Binder design against a trans-thyretin-related family protein

The target was a trans-thyretin-related family domain protein from Aphelenchoididae.

Target sequence: MLKGLVFVSLIACAIAEDKYMSAIATRSTKVEGHLRCGVEPLANVHVRLFRTASEDLNEVISSGKTDDKGRFSAEGDTSRFEGDQSAIDPYLRIYHKCDEEETKSGYRRVELRYPREFVTLGRVPRRTFNIGILNMEVIYPNEKRQKVLEGVN

Starting minibinder: MAKLKVTFDVDGYTLTVEIDEDELSTLKISLDGKKIKEIQNALLFFPNLSVTIKLKGKEAIIEIDAENGKIILKYEDKELEGKFKLKR

Predicted complex (target, then binder):
């Protein structure tokens, strides 16, 4: 009938404290928009939301695709990041094939940085950055060719 | 807010490029007075961009440098530069 009851209580407190501190440090952000190719909505466009500018896919905090009307929404947070890595300098990458044959390998890649005022302290974004309608037939100055989009089937 | 307009006379065509800063950076391109492209929010995120059009079935590139007030037409290995004018 002798049990170490106190250990369970101490472990539960420590776990709760770690979760609470992580939630306090966590940042979140949400971006949405509408993509077109000329006058037509651009469906099935891959989008990735990055915590910061990086080629490291570990910095991706959200992934998505445009729907049949060219709309997308991407929301992510830094709950899996530690310390000063919880900050967000948000970059959105758009990978598309506007004005290209679907069988052409790779993607046209456009990157957008948006204002940090749309970054929320906490896990739930309080504001959404709306890019409006963006026409991908335009050649934007930071456009690159992405040969392979890893993690996409 | 300024309206920016440039006209090129090229290969027997009159090509007009307009940028209206007051209407969400709308880019309008006309060929012989007929609008062939209208692109809303073209300069919303970037001060420079390029647009491809066709002239006599050949590719022409319109480069827009809003920071320096330049519009450049590249067609058949030639470059023509236009400058923005204020229109009020």
């Amino acid at each position: 009938m002798l049990k170490g009851l106190v250990f369970v209580s101490l472990i539960a407190c420590a776990i709760a404290e770690d979760k609470y501190m992580s939630a306090i440090a966590t940042r979140s952000t949400k971006v949405e928009g509408h993509l077109r190719c000329g006058v037509e909505p651009l469906a099935n466009v891959h989008v990735r939301l990055f915590r910061t500018a990086s080629e490291d896919l570990n910095e991706v905090i959200s992934s998505g695709k445009t729907d049949d009307k060219g709309r997308f929404s991407a929301e992510g947070d830094t709950s899996r990041f530690e310390g000063d890595q919880s900050a967000i300098d948000p970059y959105l990458r758009i990978y598309h094939k506007c004005d290209e044959e679907e069988t052409k390998s790779g993607y046209r890649r456009v990157e957008l940085r948006y204002p940090r005022e749309f970054v929320t302290l906490g896990r739930v974004p309080r504001r959404t950055f709306n890019i409006g309608i963006l026409n991908m037939e335009v050649i934007y100055p930071n456009e690159k060719r992405q040969k392979v989009l890893e993690g996409v089937n | 807010m300024a309206k920016l307009k440039v006209t090129f006379d090229v290969d027997g065509y009159t090509l007009t490029v307009e940028i209206d800063e007051d209407e969400l950076s709308t880019l309008k391109i006309s060929l012989d007075g007929k609008k062939i492209k209208e692109i809303q929010n073209a300069l919303l995120f970037f001060p420079n961009l390029s647009v491809t059009i066709k002239l006599k079935g050949k590719e022409a590139i319109i480069e827009i440098d809003a920071e320096n007030g330049k519009i450049i037409l590249k067609y058949e290995d030639k470059e023509l530069e236009g400058k923005f004018k204020l229109k009020r």

All structures and binding outcomes here are predictions from modelled complexes, not measurements.

The first variant combined I39F, F45L and F46L, and the modelled interface deteriorated sharply. In the template, the starting binder, strand residue I39 lay against target N135, E137 and V138. In the following loop, F45 covered target L112, F129, I131 and L134, and F46 met target L112, Y140, P141 and N142. The variant could not be placed reliably. Smaller loop side chains or a bulkier strand residue may have spoiled the fit.

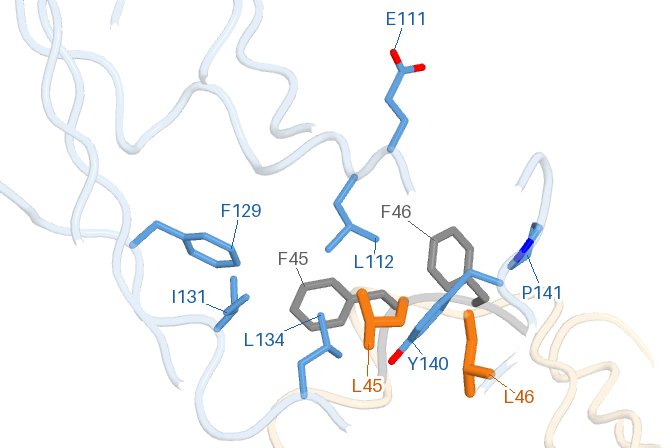
F45L and F46L near target L112, F129 and Y140, with old side chains gray, new ones orange and target residues blue. In every panel, a dashed line is a polar contact in that particular model; a bond that most other predictions lack is treated as absent in the text.

K37R, I39V and F46I together were far inferior by the score. Binder strand residue K37 had formed a salt bridge with target E137. Arginine kept that charge, while the other edits reduced hydrophobic surface. With no dependable pose, the loss could not be assigned to one edit.

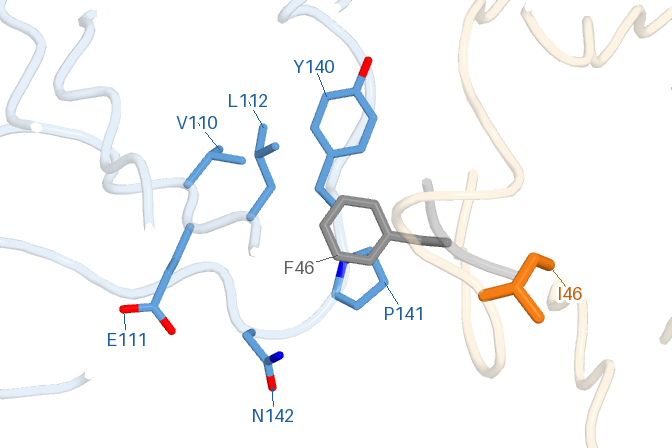
F46I near target L112, Y140, P141 and N142.

V51Y was predicted to be severely damaging. Binder V51, on a second interface strand, had only grazed target V138. The new pose was uncertain, but a tyrosine ring may have been too large for the space.

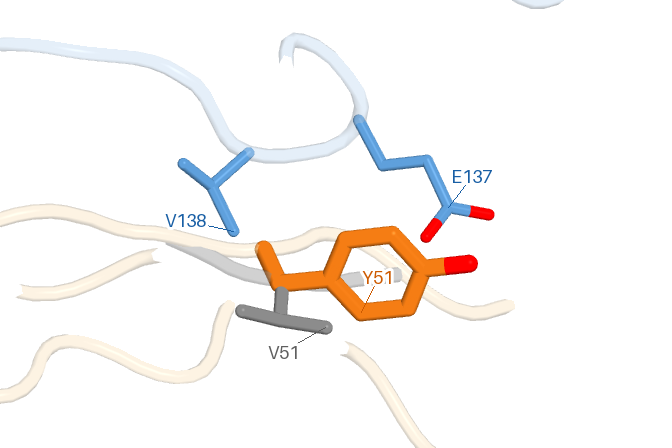
V51Y beside target E137 and V138.

Q40E was predicted to destabilize the complex greatly. Binder strand residue Q40 had only brushed target I133. Glutamate added a negative charge with little change in shape and left no trustworthy pose. So faint an original contact did not explain the loss.

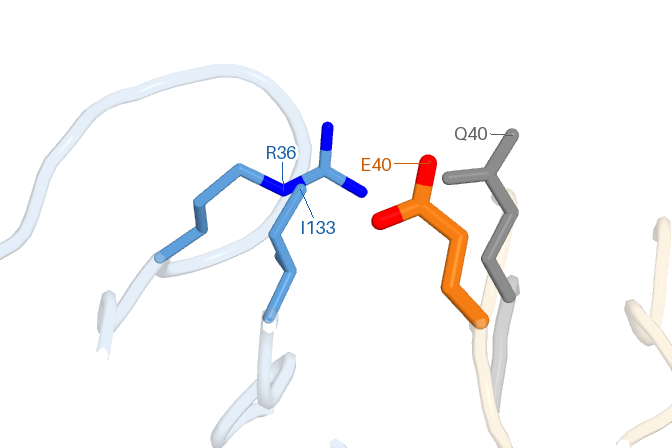
Q40E with target R36 and I133.

With Q40R, the modelled interface also deteriorated badly, and the binder's position was unclear. Since both charges fared poorly in place of the neutral glutamine near target I133, simple charge matching seemed an unlikely explanation.

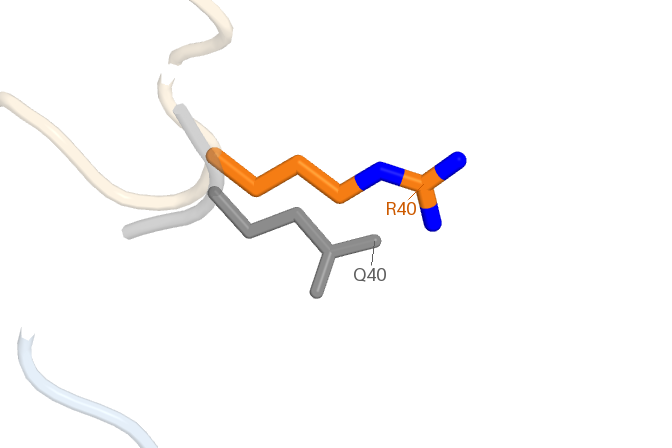
Q40R, with no target residue close enough to draw.

The combination of I39V, F46L and L49G was predicted to be highly damaging. Binder L49, on the same strand as V51, had rested against target V138. Glycine removed that side chain while the other two shrank. No convincing arrangement emerged, plausibly because too much nonpolar packing was lost.

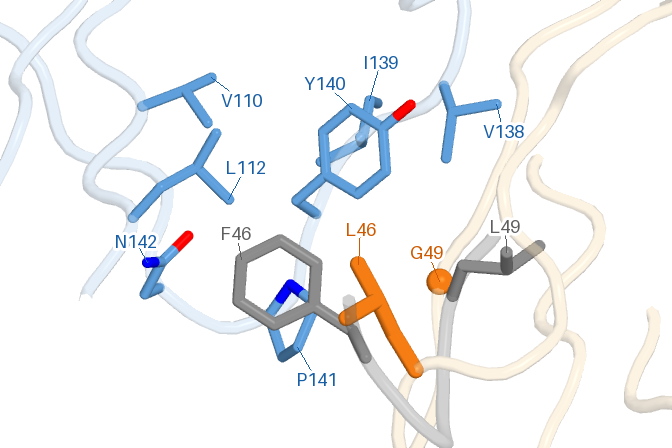
F46L and L49G near target L112, V138 and Y140.

I39T alone was inferior by the score, and its pose was unreliable. Threonine kept the branching that suits a strand but was smaller and more polar. This suggested that the binder needed isoleucine's hydrophobic bulk against target V138 and its neighbours.

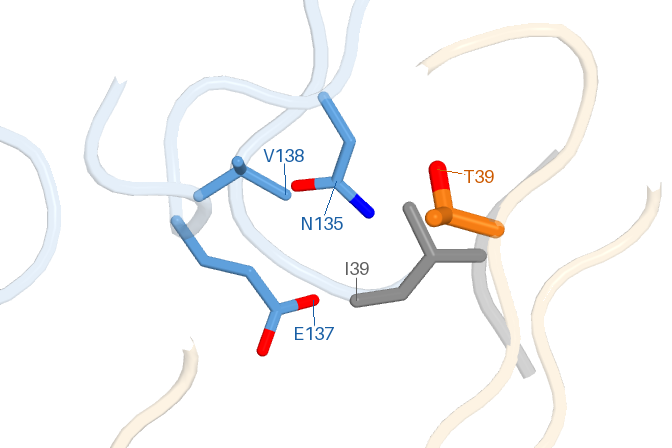
I39T laid onto the template's pose, beside target N135, E137 and V138.

Q40G was predicted to destabilize the complex severely, leaving the binding geometry unresolved. Only a marginal contact with target I133 was at stake, so glycine's flexibility may have mattered more, by loosening the binder strand.

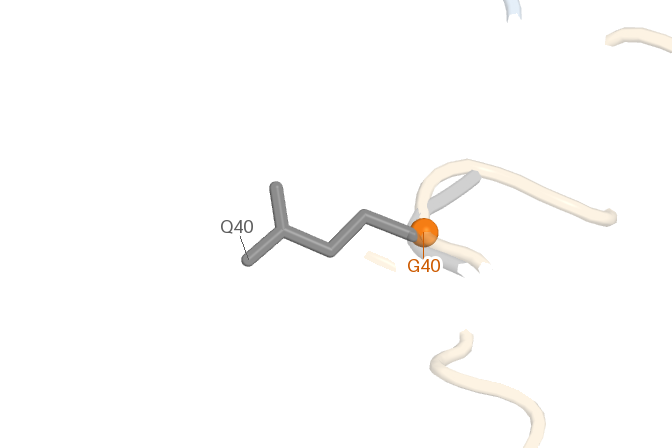
Q40G laid onto the template's pose, with no target residue close enough to draw.

A variant carrying I39V, N41D and F46I was greatly inferior by the score. Binder loop residue N41 had hydrogen-bonded to the backbone of target I133. Aspartate lacks asparagine's donor group and might have lost that bond, but the pose was uncertain and two hydrophobic side chains had also shrunk.

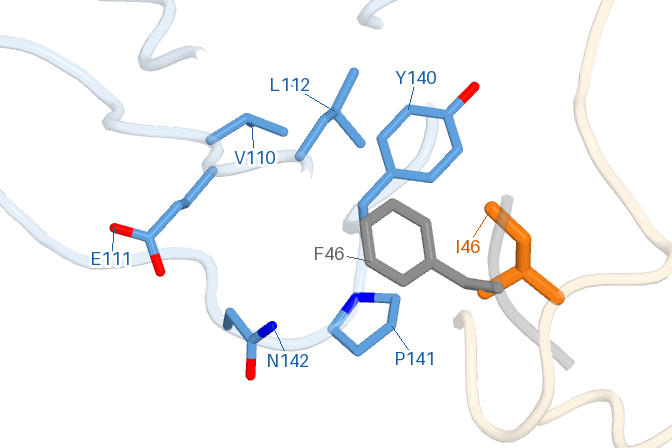
F46I near target L112, Y140 and P141.

Q40A, F46Y and S50G together were predicted to be tolerated, with essentially no change, and were not carried forward. Binder A40 still brushed target I133. Y46 kept the contacts with target Y140, P141 and N142, lost that with L112, and hydrogen-bonded to N142 and the E111 backbone. Binder G50 preserved serine's main-chain hydrogen bond with target I139, which requires no side chain. Retaining an aromatic ring at 46 may have helped, though gains and losses could have cancelled.

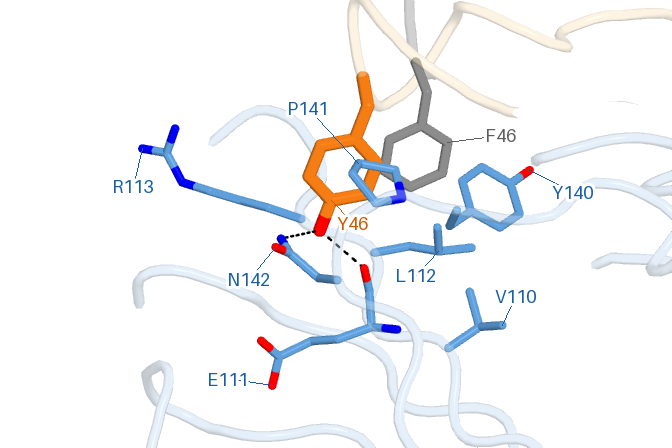
F46Y near target E111, L112, Y140, P141 and N142.

Under F45Y alone, the modelled interface deteriorated steeply and no credible pose remained. In this template, binder F45 sat against the hydrophobic patch of target L112, F129, I131 and L134. An added hydroxyl there probably lacked room or a polar partner.

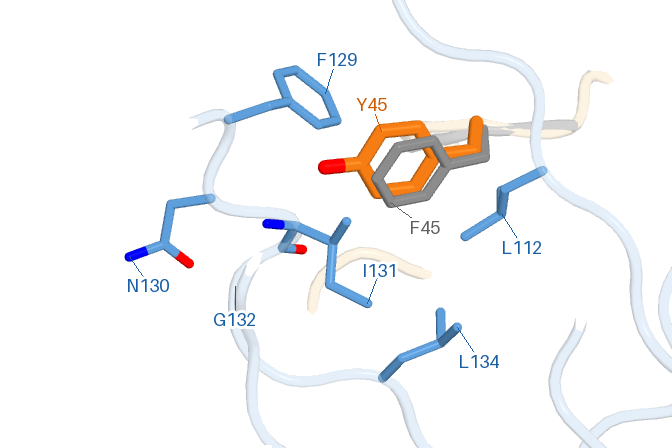
F45Y near target L112, F129, I131 and L134.

A42S was predicted to be damaging. Binder loop residue A42 had made only glancing contact with target Y140. Serine's hydroxyl may have been unwelcome in largely nonpolar surroundings, but the complex was too uncertain to show a cause.

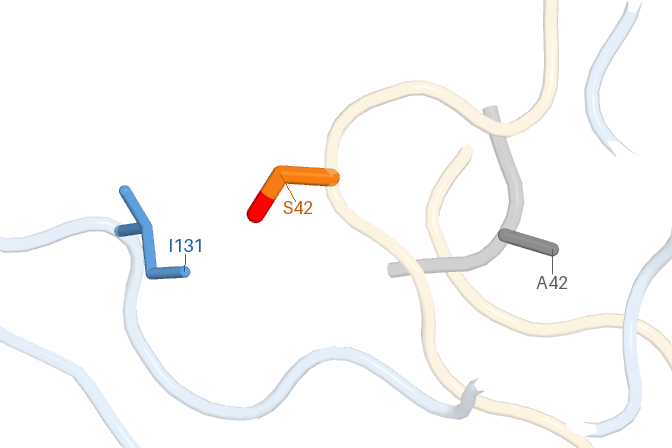
A42S laid onto the template's pose, beside target I131.

F46G, N48P and L49E were jointly predicted to destabilize the complex heavily, and the binder found no clear placement. The edits removed its aromatic ring at 46, constrained the loop where N48 had skimmed target P141, and replaced the leucine facing target V138 with a charge. Any of these could have contributed.

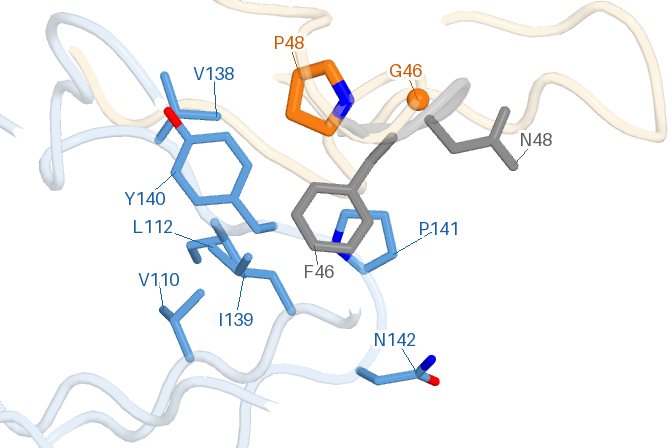
F46G and N48P near target L112, Y140 and P141.

With N41H, the modelled interface improved greatly, and this variant became the template. Where asparagine had bonded to the target I133 backbone, histidine lay against target L134 and Y140 and hydrogen-bonded to Y140 and the N135 backbone. Its ring, offering both a flat surface and polar nitrogens, apparently suited this mixed site. The pose also shifted. Binder Q40 settled against target I133, while binder A42 met target I131 and formed a main-chain hydrogen bond with I133. Binder F45 left target L112, I131 and L134, keeping only F129.

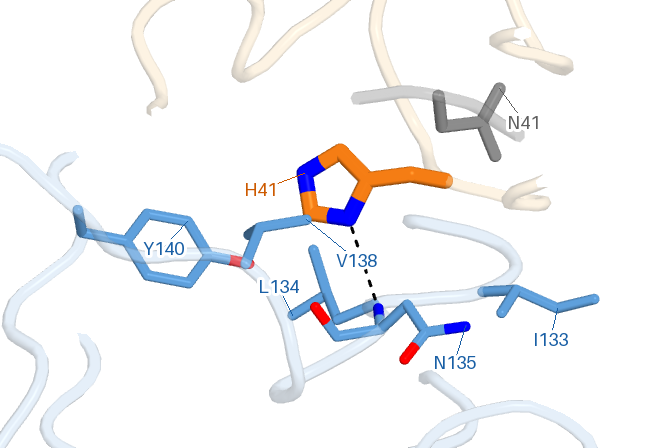
N41H among target I133, L134, N135, V138 and Y140.

E38Y, made on the new template, was far inferior by the score. Binder strand residue E38 had no persistent contact with the target, and the variant could not be positioned with confidence. The contacts offered no explanation.

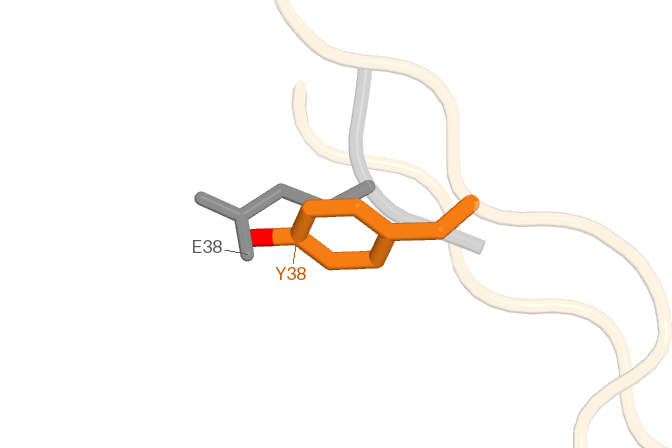
E38Y, with no target residue close enough to draw.

F45Y, L49V and I61L together were predicted to be advantageous, and all were kept. Binder Y45 met target F129, as the phenylalanine had. V49 held target V138 and added Y140, while L61, on another binder strand, came into faint contact with target I139, where isoleucine had had no steady contact. No single edit could be credited. Tyrosine at 45, so damaging in the earlier prediction, was probably accommodated because the shift had moved that position to the edge of the hydrophobic patch.

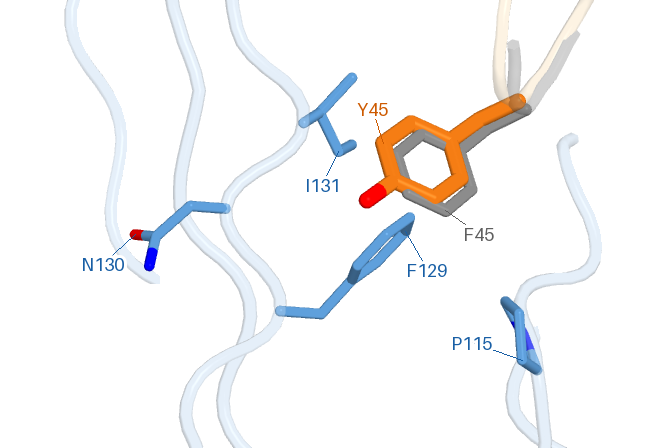
F45Y near target P115, F129 and I131.

The best design carried N41H, F45Y, L49V and I61L. It was far superior to the start by the score, with a confidently predicted interface.

Final sequence: MAKLKVTFDVDGYTLTVEIDEDELSTLKISLDGKKIKEIQHALLYFPNVSVTIKLKGKEALIEIDAENGKIILKYEDKELEGKFKLKR

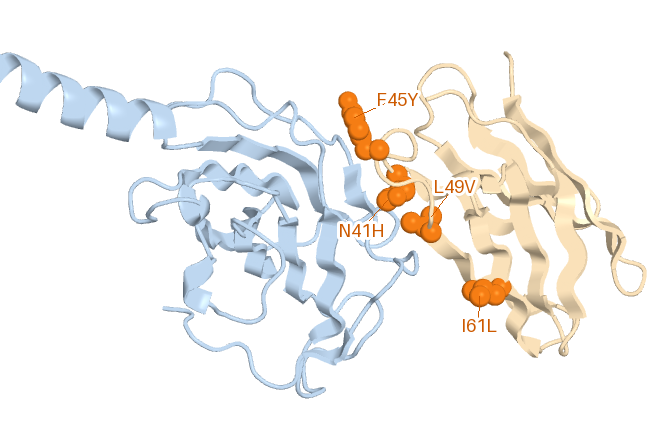
The final complex, with the target pale blue, the binder pale orange and the side chains that differ from the start as orange spheres.

Overall, the predictions favored a binder that combined backbone hydrogen bonds with hydrophobic cover along target I131 to Y140. In the final model, those bonds joined binder A42 to target I133, binder Q40 to target N135, and binder S50 to target I139. Histidine at binder 41, between target L134 and Y140, was the only edit to give a predicted gain on its own. The models also favored isoleucine at binder 39 and a modest hydrophobic residue at 49, both against target V138. An aromatic ring was preferred at binder 46, although it was only ever changed alongside other positions. In the final pose, F46 covered target L112, F129, I131 and L134, the patch first held by F45, while binder Y45 lay against target F129.

The predictions disfavored threonine at binder 39, a charge or glycine at 40, serine at 42, tyrosine at 38 or 51, and tyrosine at 45 while it faced the full hydrophobic patch. Except for 38, those findings came from the starting pose, and position 45 showed that a preference could change once the binder shifted.